Designing an antibody against an ABM domain protein

An arginine stands at the heart of a mostly helical patch on our target, an ABM domain-containing protein from Sphingomonadales. Beside it runs a nonpolar stretch of proline, leucine, isoleucine and alanine, with acidic side chains around the edges.

The target sequence: MAFSFLSRFRIKGECEDEFLALAREMEVLAQQEPGTLHYKFFRLAEPGMFAVHESFVDQQADEAHMAYAHNRPLIARIVDCMDGAYERELLFDLEPHPKG

The starting antibody Fv: VH: EVQLVESGPALVKPTQTLTLTCSFSGFSLSTDFNEISWIRQPPGKALEWLALIFTLFGKDYITYSSSLKTRLTISKDTSKSQVVLTMTNMDPVDTATYYCARHSHIPGTKAYPLELWGRGTLVTVSS VL: QPVLTQPPSASGTPGQRVTISCSGSSSNIGGYGASWYQQVPGTAPKLLIYGSGSRPSGVPDRFSGSKSATSASLAISGLQSEDEADYYCAALSRDGNEGEVFGGGTKLTVL

Computed backbone of the complex, before any changes:
């Protein structure tokens, strides 16, 4: 039903304070986006490692989130702050086993 | 050197489909974080943004002008270093110079201006 | 009606200071600032100002920009004859999901 995933990435040490501010700004803007159900950044246990949990009503809502004018400059700056590639893991709701 | 060059027909008849190509060099949409827009300008009139495309982590993201969305399609061909714009059902009011331009992220800021412009290509729509 | 409103024309004499206004809203200029483009007739636009007040390499420091909560301003000091051109403000906007919104343009004449 929901289109959800967790993305994990490293942030350059010299960018960390700026990244934290950008991440908070994106969380606030996400609260106003139609189709965005959940959008939250996390610090991971390994120093310099972070994650974002994203949940959208469908895949089209995720694509809209990425393309909104208000997000593009923030995403571009966050990507510039990243050290290396990110890893994405799709998340699926736990559903009861269907009974015929 | 970084360059953008527009190409396409100079003359199109009403109702036909326009296809424009932006050929670029000196950067890659797949390995450089870059974003290409199309903008048009009717003779003697203001600039009008049409569409953009960028790639992030192997997936393309696209935005169209809301008023022209149903007539526009944008795509890229990374192997040819090209971005292609298609506009259906052309009308004489669509006569304009069409530009491709690159948004560039300015390091250390949130600015994302159209830093690099092609020279433009004039498309005349007449019967 | 354009989302960003500019006066259609402006003028000045060499050496003077001229300002060009761009009226928008909190959902565009207020949140994102403005960029400014110069277009000499017959040529493509060129970036003059980004982030409301920053200049790219190669743009003279006599070009400056500023903003308020709903508007932006381009100032040209020490006006020169080659400054005769059209000037466009542009901004991102939350409304309508446009990738870029342009003002209507201002034709600057150097008398």
């Amino acid at each position: 039903m929901a289109f959800s995933f967790l993305s994990r990435f490293r942030i350059k040490g010299e960018c960390e304070d700026e990244f934290l501010a950008l991440a908070r700004e994106m969380e606030v803007l996400a609260q106003q986006e139609p189709g965005t159900l959940h959008y939250k950044f996390f610090r991971l246990a390994e120093p310099g490692m972070f994650a974002v949990h994203e949940s959208f009503v469908d895949q089209q809502a995720d694509e809209a989130h990425m393309a909104y004018a208000h997000n593009r400059p923030l995403i571009a700056r966050i990507v510039d702050c990243m050290d290396g590639a990110y890893e994405r893991e799709l998340l699926f709701d736990l559903e009861p086993h269907p009974k015929g | 050197e970084v360059q953008l060059v527009e190409s396409g027909p100079a003359l199109v008849k009403p109702t036909q489909t326009l296809t424009l190509t932006c050929s670029f060099s000196g950067f890659s949409l797949s390995t450089d974080f870059n974003e290409i827009s199309w903008i048009r300008q009717p003779p003697g009139k203001a600039l009008e943004w049409l569409a953009l495309i960028f790639t992030l982590f192997g997936k393309d993201y696209i935005t169209y002008s809301s008023s022209l969305k149903t007539r526009l399609t944008i795509s890229k061909d990374t192997s040819k270093s090209q971005v292609v714009l298609t506009m259906t059902n052309m009308d004489p009011v669509d006569t304009a110079t069409y530009y491709c331009a690159r948004h560039s992220h300015i390091p250390g800021t949130k600015a994302y201006p159209l830093e690099l412009w092609g020279r433009g290509t004039l498309v005349t729509v007449s019967s | 009606q354009p989302v960003l409103t500019q006066p259609p024309s402006a003028s000045g004499t060499p050496g003077q200071r001229v300002t060009i206004s761009c009226s928008g809203s909190s959902s565009n200029i207020g949140g994102y600032g403005a960029s400014w483009y110069q277009q000499v007739p017959g040529t493509a636009p060129k970036l003059l100002i980004y982030g409301s007040g920053s200049r790219p390499s190669g743009v003279p420091d006599r070009f400056s920009g500023s903003k308020s909560a709903t508007s932006a301003s381009l100032a040209i000091s020490g006006l020169q004859s080659e400054d005769e051109a059209d000037y466009y403000c542009a901004a991102l906007s939350r409304d309508g999901n446009e990738g870029e919104v342009f003002g209507g343009g201002t034709k600057l004449t150097v008398l």

All structures and binding changes here are a computer model's predictions, and none has been measured. Antibody residues are labelled HC (heavy chain) or LC (light chain) and numbered sequentially along each chain. Unlabelled residues, like that arginine, Arg72, belong to the target. Each round mutates the best design so far, called the template, and is compared with it.

Round 1 makes HC Y112F/LC Y32F. HC Tyr112 rests against Arg72, Pro73 and Ala76, and LC Tyr32 against His70. The likely effect is that binding gets stronger, and this becomes the template. Both rings keep their partners, LC Phe32 adds Pro73, and the HC Gly108 backbone gains a hydrogen bond to Asp80. Rings without hydroxyls may sit more comfortably around the nonpolar proline.

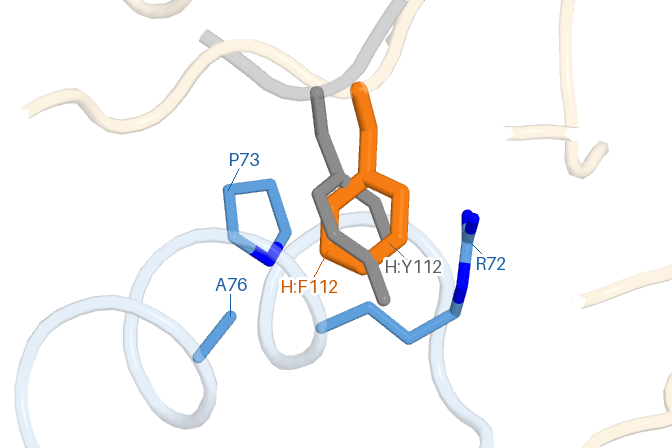
HC Y112F beside Arg72, Pro73 and Ala76, with the old side chain gray, the new one orange and target residues blue. Throughout, dashed lines are the polar contacts of just the one model drawn; a bond that most other predictions lack is treated as absent in the text.

Round 2 tries HC G108A/LC L92E, changing the glycine bonded to Asp80 and a leucine touching Pro73. Should the binder carry these mutations, its predicted affinity will fall sharply. LC Glu92 forms a salt bridge with Arg72 and touches Ala69, but leaves Pro73, while HC Ala108 loses the backbone bond. The new charge pair apparently cannot cover those losses.

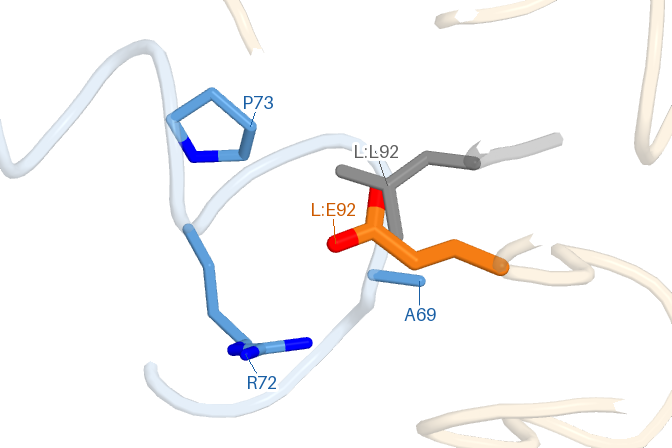
LC L92E with Ala69, Arg72 and Pro73.

Round 3 brings HC H105R/K110L and LC E100Y. HC His105 touches Ala76 and Asp80. HC Lys110 pairs with Glu25 and lies along Pro73, Leu74 and Arg77, while LC Glu100 has no lasting contact. The modelled interaction suffers badly. HC Arg105 bridges to Asp80, but the HC Gly108 bond disappears. HC Leu110 holds only Pro73 and Leu74, and LC Tyr100 finds no partner. Leaving Glu25 without the lysine's charge may be part of the cost.

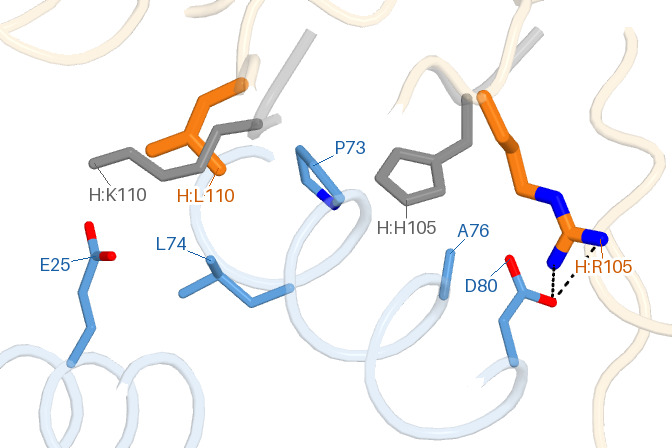
HC K110L/H105R with Glu25, Pro73, Leu74, Ala76 and Asp80, the old binder overlaid on the new pose.

Round 4 is HC E35Y/P107W. HC Glu35 forms a salt bridge with Arg72, and HC Pro107 grazes Asp80. In the model, this variant behaves as a severely compromised binder. The antibody shifts: HC Trp107 reaches Cys15, Glu18, Arg77 and Cys81, HC Tyr35 meets Ala76, and HC Phe33 comes off Ile75, Ala76 and Val79. Added bulk and the broken salt bridge could each unseat it.

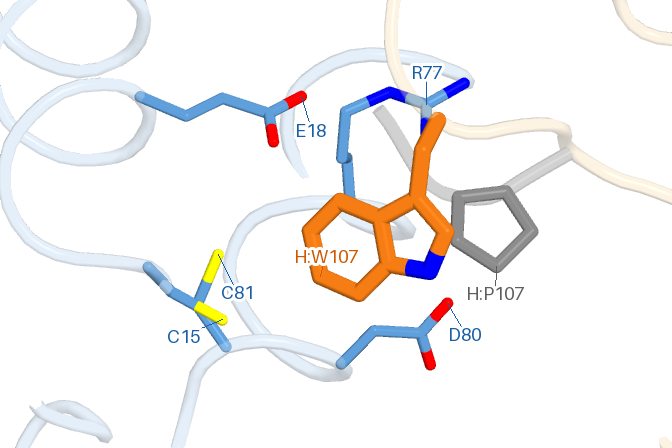
HC P107W with Cys15, Glu18, Arg77, Asp80 and Cys81, the old binder overlaid on the new pose.

Round 5 combines HC K110L with LC G31R. The lysine is Glu25's partner, and the glycine makes no steady contact. The expected effect is stronger binding, and the template takes both mutations. HC Leu110 covers Pro73, Leu74 and Arg77, while LC Arg31 takes over the salt bridge. The lysine's two jobs are now split between residues, which may be why a mutation seen in round 3 fares better here.

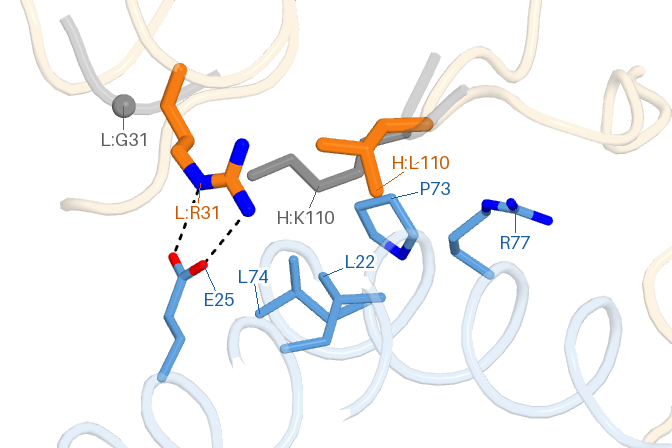
HC K110L/LC G31R with Leu22, Glu25, Pro73, Leu74 and Arg77.

Round 6 tests LC R31N/L92F. LC Arg31 pairs with Glu25, and LC Leu92 now touches Ala69, His70 and Pro73. With these mutations, affinity is predicted to fall. The asparagine loses hold of the target and the phenylalanine keeps only Pro73, so both a missing charge and a poorer fit may contribute.

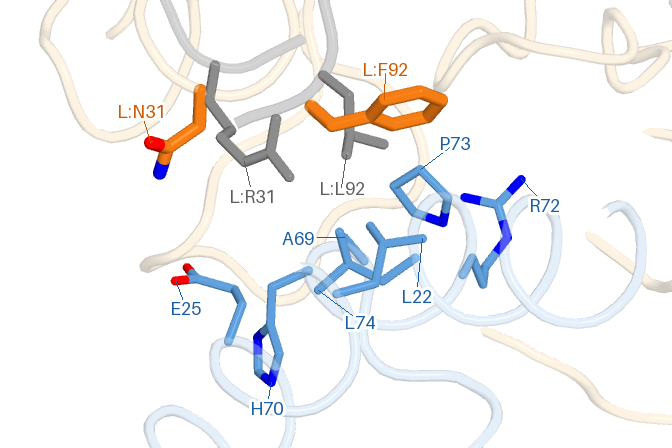
LC L92F/R31N with Glu25, Ala69, His70 and Pro73.

Round 7 introduces HC N34V/Y61I/H105Y. HC Asn34 has no regular partner, HC Tyr61 lies on Glu63 and Met66, and HC His105 on Ala76. The computed interaction benefits, giving a new template. HC Tyr105 spans Ala76, Arg77 and Asp80 and hydrogen-bonds to the aspartate. HC Ile61 adds Ala67, and nearby HC Phe57 gains Met66 and Ile75. HC Val34 stays off the target. The broader packing seems to outweigh a lost salt bridge between HC Lys59 and Glu63.

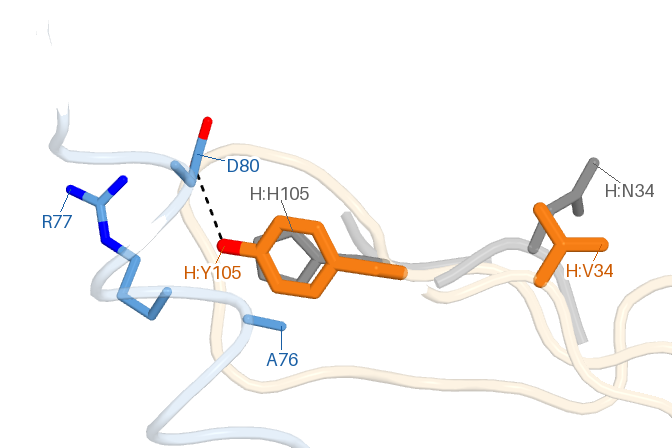
HC H105Y/N34V with Ala76, Arg77 and Asp80.

Round 8 makes HC I61Y/LC F32N. The isoleucine touches Glu63, Met66 and Ala67, and the phenylalanine His70 and Pro73. This variant is predicted to be a much poorer binder. LC Asn32 drops both contacts, probably being too small and polar to replace a ring. With tyrosine back at HC 61, the Glu63 salt bridge returns and HC Phe57 releases Met66 and Ile75, suggesting that this position shapes how its neighbors sit.

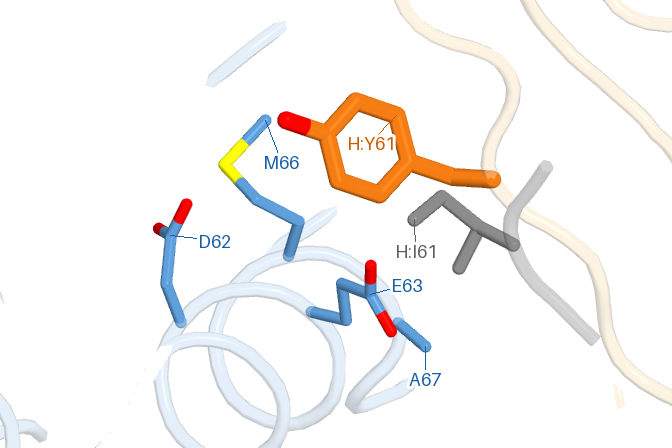
HC I61Y with Asp62, Glu63, Met66 and Ala67.

Round 9 is HC F33D/Y105D. HC Phe33 covers Ile75, Ala76 and Val79, and HC Tyr105 covers Ala76, Arg77 and Asp80. The likely effect is that binding gets far weaker. Neither aspartate keeps a steady contact, and the HC Gly108 bond goes too. Short acids are presumably a poor match for a largely nonpolar helix face that already carries Asp80.

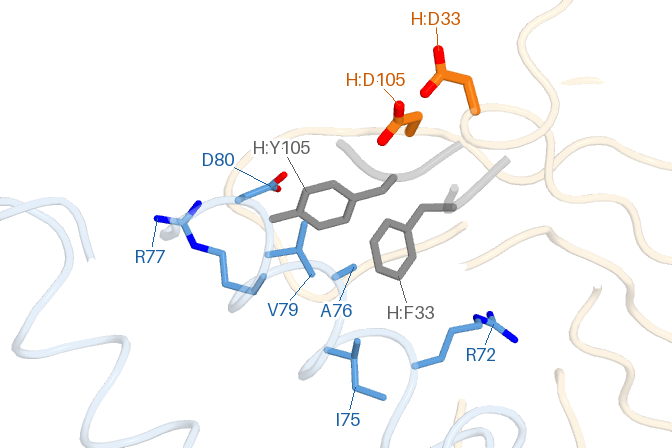
HC Y105D/F33D with Ile75, Ala76, Arg77, Val79 and Asp80.

Round 10 tries HC E35D/L110Y and LC E98L. HC Glu35 pairs with Arg72, HC Leu110 touches Pro73 and Arg77, and LC Glu98 brushes Ala69. Should the binder carry these, its modelled affinity will drop steeply. The Arg72 salt bridge survives, and the LC Leu98 backbone also bonds to that arginine. HC Tyr110 trades Arg77 for Leu22, Leu74 and a hydrogen bond to Glu25. The damage may lie elsewhere, since HC Phe57 leaves Met66 and Ile75, and HC Lys59 nears the like-charged Arg88.

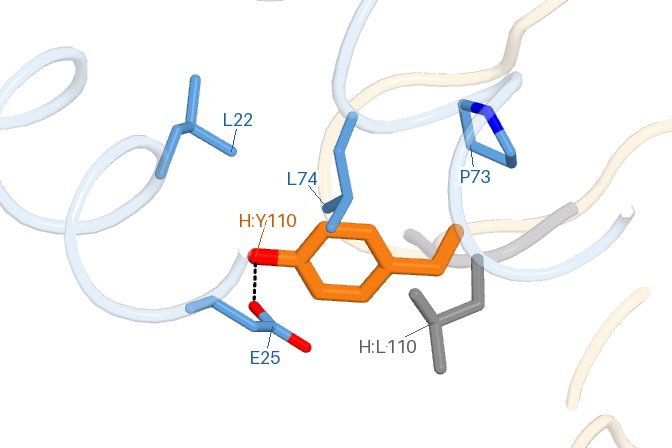
HC L110Y with Leu22, Glu25, Pro73 and Leu74, the old binder overlaid on the new pose.

Round 11 brings HC Y105M/P107D. The tyrosine hydrogen-bonds to Asp80, which the proline only skims. The predicted interaction suffers. HC Met105 still touches Ala76 and Asp80 but cannot replace the hydroxyl, and the HC Gly108 bond is also lost. HC Asp107 puts a negative charge next to Asp80, which probably repels it.

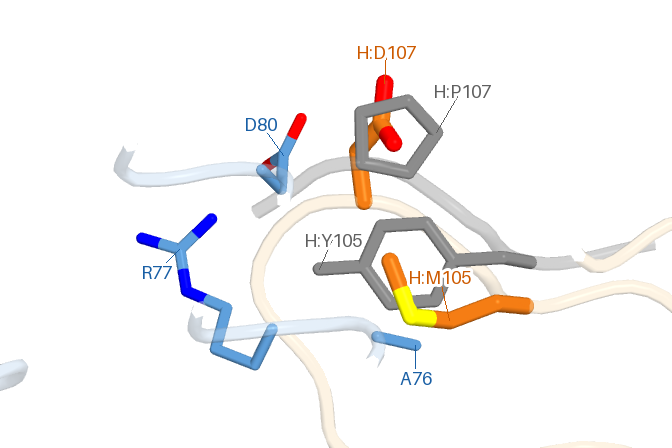
HC Y105M/P107D with Ala76, Arg77 and Asp80.

Round 12 pairs HC L110M with LC R94G. The leucine lies on Pro73 and Arg77, while LC Arg94 touches His70 and, in this template, bridges to Glu25. The variant is modelled as a weaker binder. The methionine keeps the leucine's partners and adds Leu74, whereas the glycine hardly reaches His70 and has no charge for Glu25. Removing the arginine looks the likelier cause.

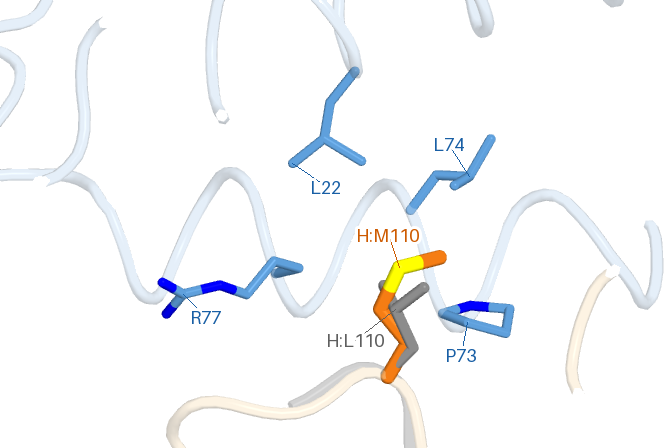
HC L110M with Leu22, Pro73, Leu74 and Arg77.

Round 13 makes HC F112Y and LC R31Y/R94Y. HC Phe112 sits on Arg72, Pro73 and Ala76, and both arginines pair with Glu25. The expected effect is much weaker binding. HC Tyr112 keeps the same partners and LC Tyr94 stays on His70, but LC Tyr31 offers Glu25 only a hydrogen bond. That is probably a poor substitute for positive charge. HC Phe57 also slips off Met66, Ile75 and Val79.

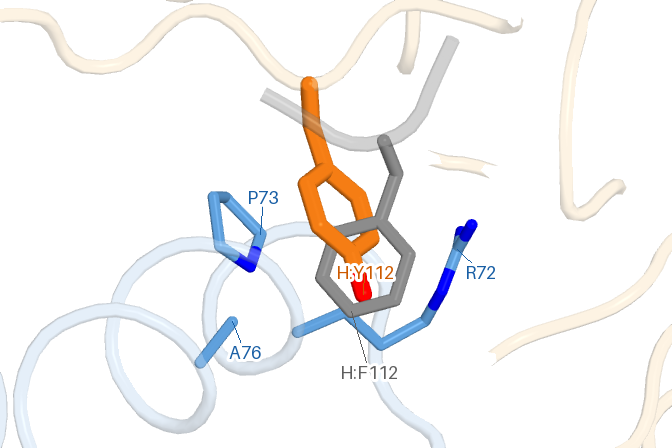
HC F112Y with Arg72, Pro73 and Ala76.

Round 14 tests HC F33L/T109L. The phenylalanine spans Ile75, Ala76 and Val79, and the threonine just reaches Arg77. With this pair, computed affinity falls. HC Leu33 retains only Ala76, and HC Leu109 has no stable contact. Being nonpolar seems insufficient at HC 33, where the ring covers more of the helix.

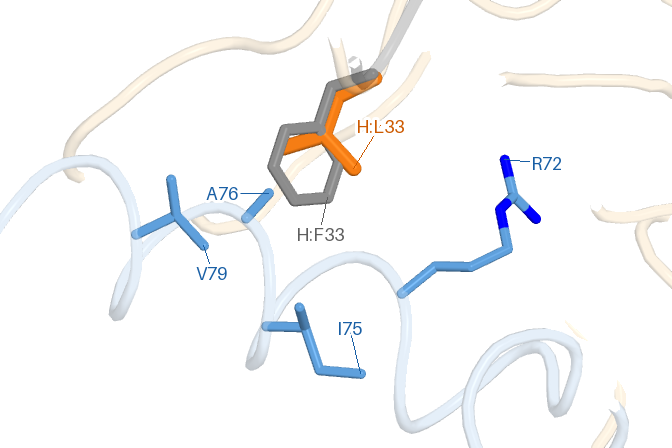
HC F33L with Arg72, Ile75, Ala76 and Val79.

Round 15 is HC F57M/F112L. HC Phe57 contacts Met66, Ile75, Val79 and Tyr86, and HC Phe112 contacts Arg72, Pro73 and Ala76. The modelled interaction suffers heavily. HC Met57 keeps only Tyr86 of its old partners, adding a backbone bond there and a contact with Arg88. HC Leu112 loses Ala76, and the hydrogen bonds to Asp80 vanish. The rings may help position the loops around them.

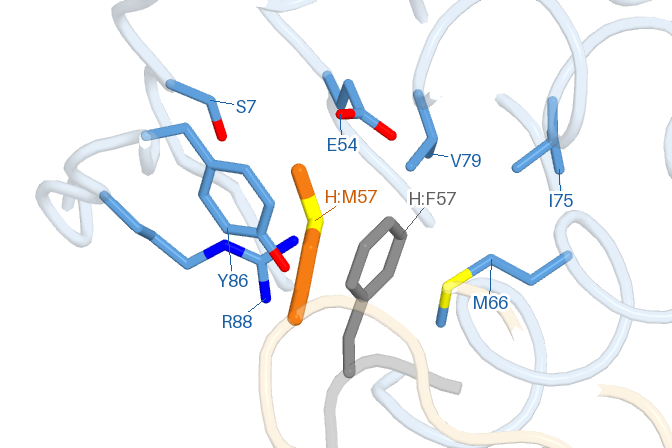
HC F57M with Met66, Ile75, Val79, Tyr86 and Arg88.

Round 16 introduces HC K59R/E115D. The lysine lies against Glu63 and Met66 with no salt bridge, and the glutamate is off the interface. This variant is predicted to be an improved binder and becomes the template. HC Arg59 touches Gln59 and forms a salt bridge with Asp62, plausibly thanks to its longer reach. HC Asp115 makes no contact, though an indirect contribution remains possible.

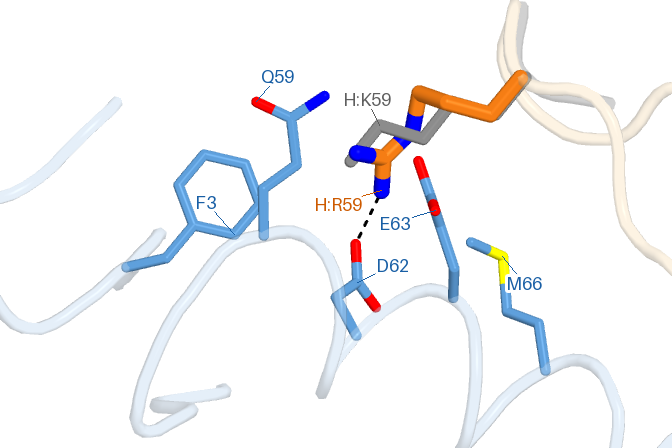
HC K59R with Gln59, Asp62, Glu63 and Met66.

Round 17 tries HC F33W/E35D/I61R. HC Phe33 covers Ile75, Ala76 and Val79, HC Glu35 pairs with Arg72, and HC Ile61 touches Glu63, Met66 and Ala67. The likely effect is that binding weakens. The aspartate preserves the salt bridge, but the tryptophan misses Val79 and the arginine keeps only Met66. The LC Gly99 backbone also lets go of Arg72. Larger side chains seem to fit less closely here.

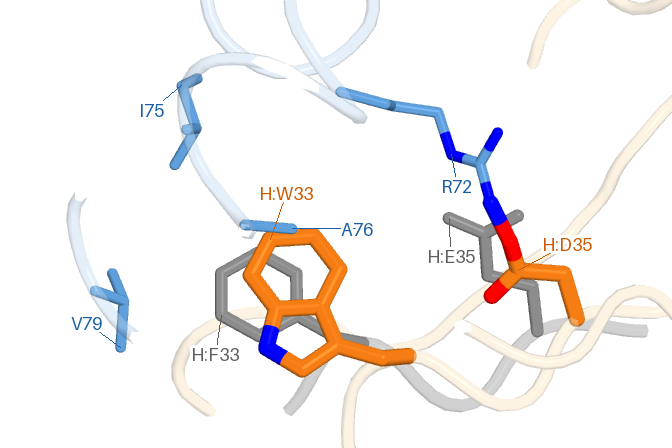
HC F33W/E35D with Arg72, Ile75, Ala76 and Val79.

Round 18 combines HC F33W with LC F32R/L92R. HC Phe33 again covers Ile75, Ala76 and Val79. LC Phe32 touches His70, Pro73 and Leu74, and LC Leu92 touches Ala69, His70 and Pro73. Should the binder carry these mutations, its predicted affinity will fall a long way. The tryptophan exchanges Ile75 for Arg72. LC Arg32 bridges to Glu25 and bonds to the His70 backbone, and LC Arg92 bonds to the Ala69 backbone. However, HC Leu110 leaves Pro73, and crowding charges around that proline may cost more than the new bonds return.

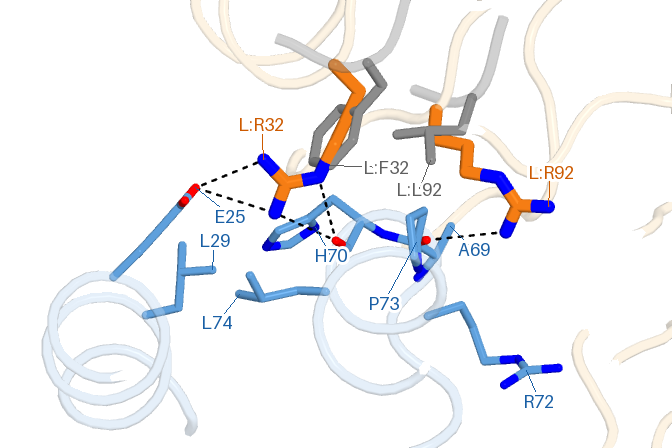
LC F32R/L92R with Glu25, Ala69, His70, Pro73 and Leu74.

The best design is the round 16 template, carrying HC N34V/K59R/Y61I/H105Y/K110L/Y112F/E115D and LC G31R/Y32F. It is predicted to bind far better than the starting antibody, with a confidently modelled interface.

Its sequence: VH: EVQLVESGPALVKPTQTLTLTCSFSGFSLSTDFVEISWIRQPPGKALEWLALIFTLFGRDIITYSSSLKTRLTISKDTSKSQVVLTMTNMDPVDTATYYCARHSYIPGTLAFPLDLWGRGTLVTVSS VL: QPVLTQPPSASGTPGQRVTISCSGSSSNIGRFGASWYQQVPGTAPKLLIYGSGSRPSGVPDRFSGSKSATSASLAISGLQSEDEADYYCAALSRDGNEGEVFGGGTKLTVL

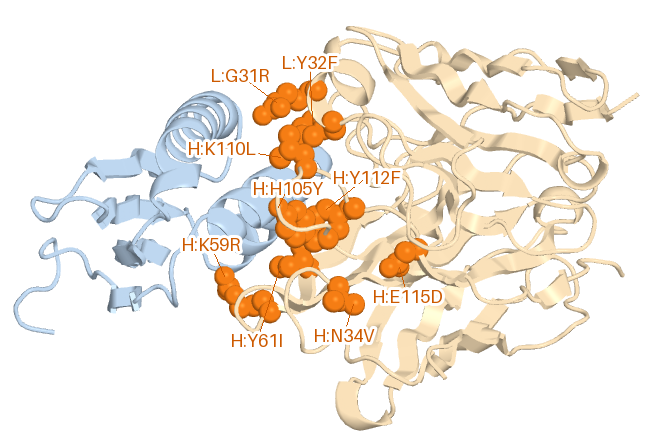
The final complex, with the target pale blue, the binder pale orange and side chains that differ from the start as orange spheres.

So what does this target want? Every round changes several residues, so credit for any one is an inference, but the predictions favor a nonpolar center with well-placed polar partners around it. Pro73 is enclosed by phenylalanines at HC 112 and LC 32 and leucines at HC 110 and LC 92. Phenylalanines at HC 33 and HC 57 cover Ile75 and Val79, and isoleucine at HC 61 fits against Met66 and Ala67. Arg72 pairs with HC Glu35, Glu25 with LC Arg31, and Asp62 with HC Arg59, while LC Arg94 lies on His70. Asp80 takes hydrogen bonds from HC Tyr105 and the HC Gly108 backbone.

The predictions disfavor acids near Asp80, leaving Glu25 without a positive partner, resizing the phenylalanines, and bulk that shifts the pose. They also weigh against charges at LC 32 and LC 92, where even a new salt bridge appears not to repay the loss of a nonpolar side chain.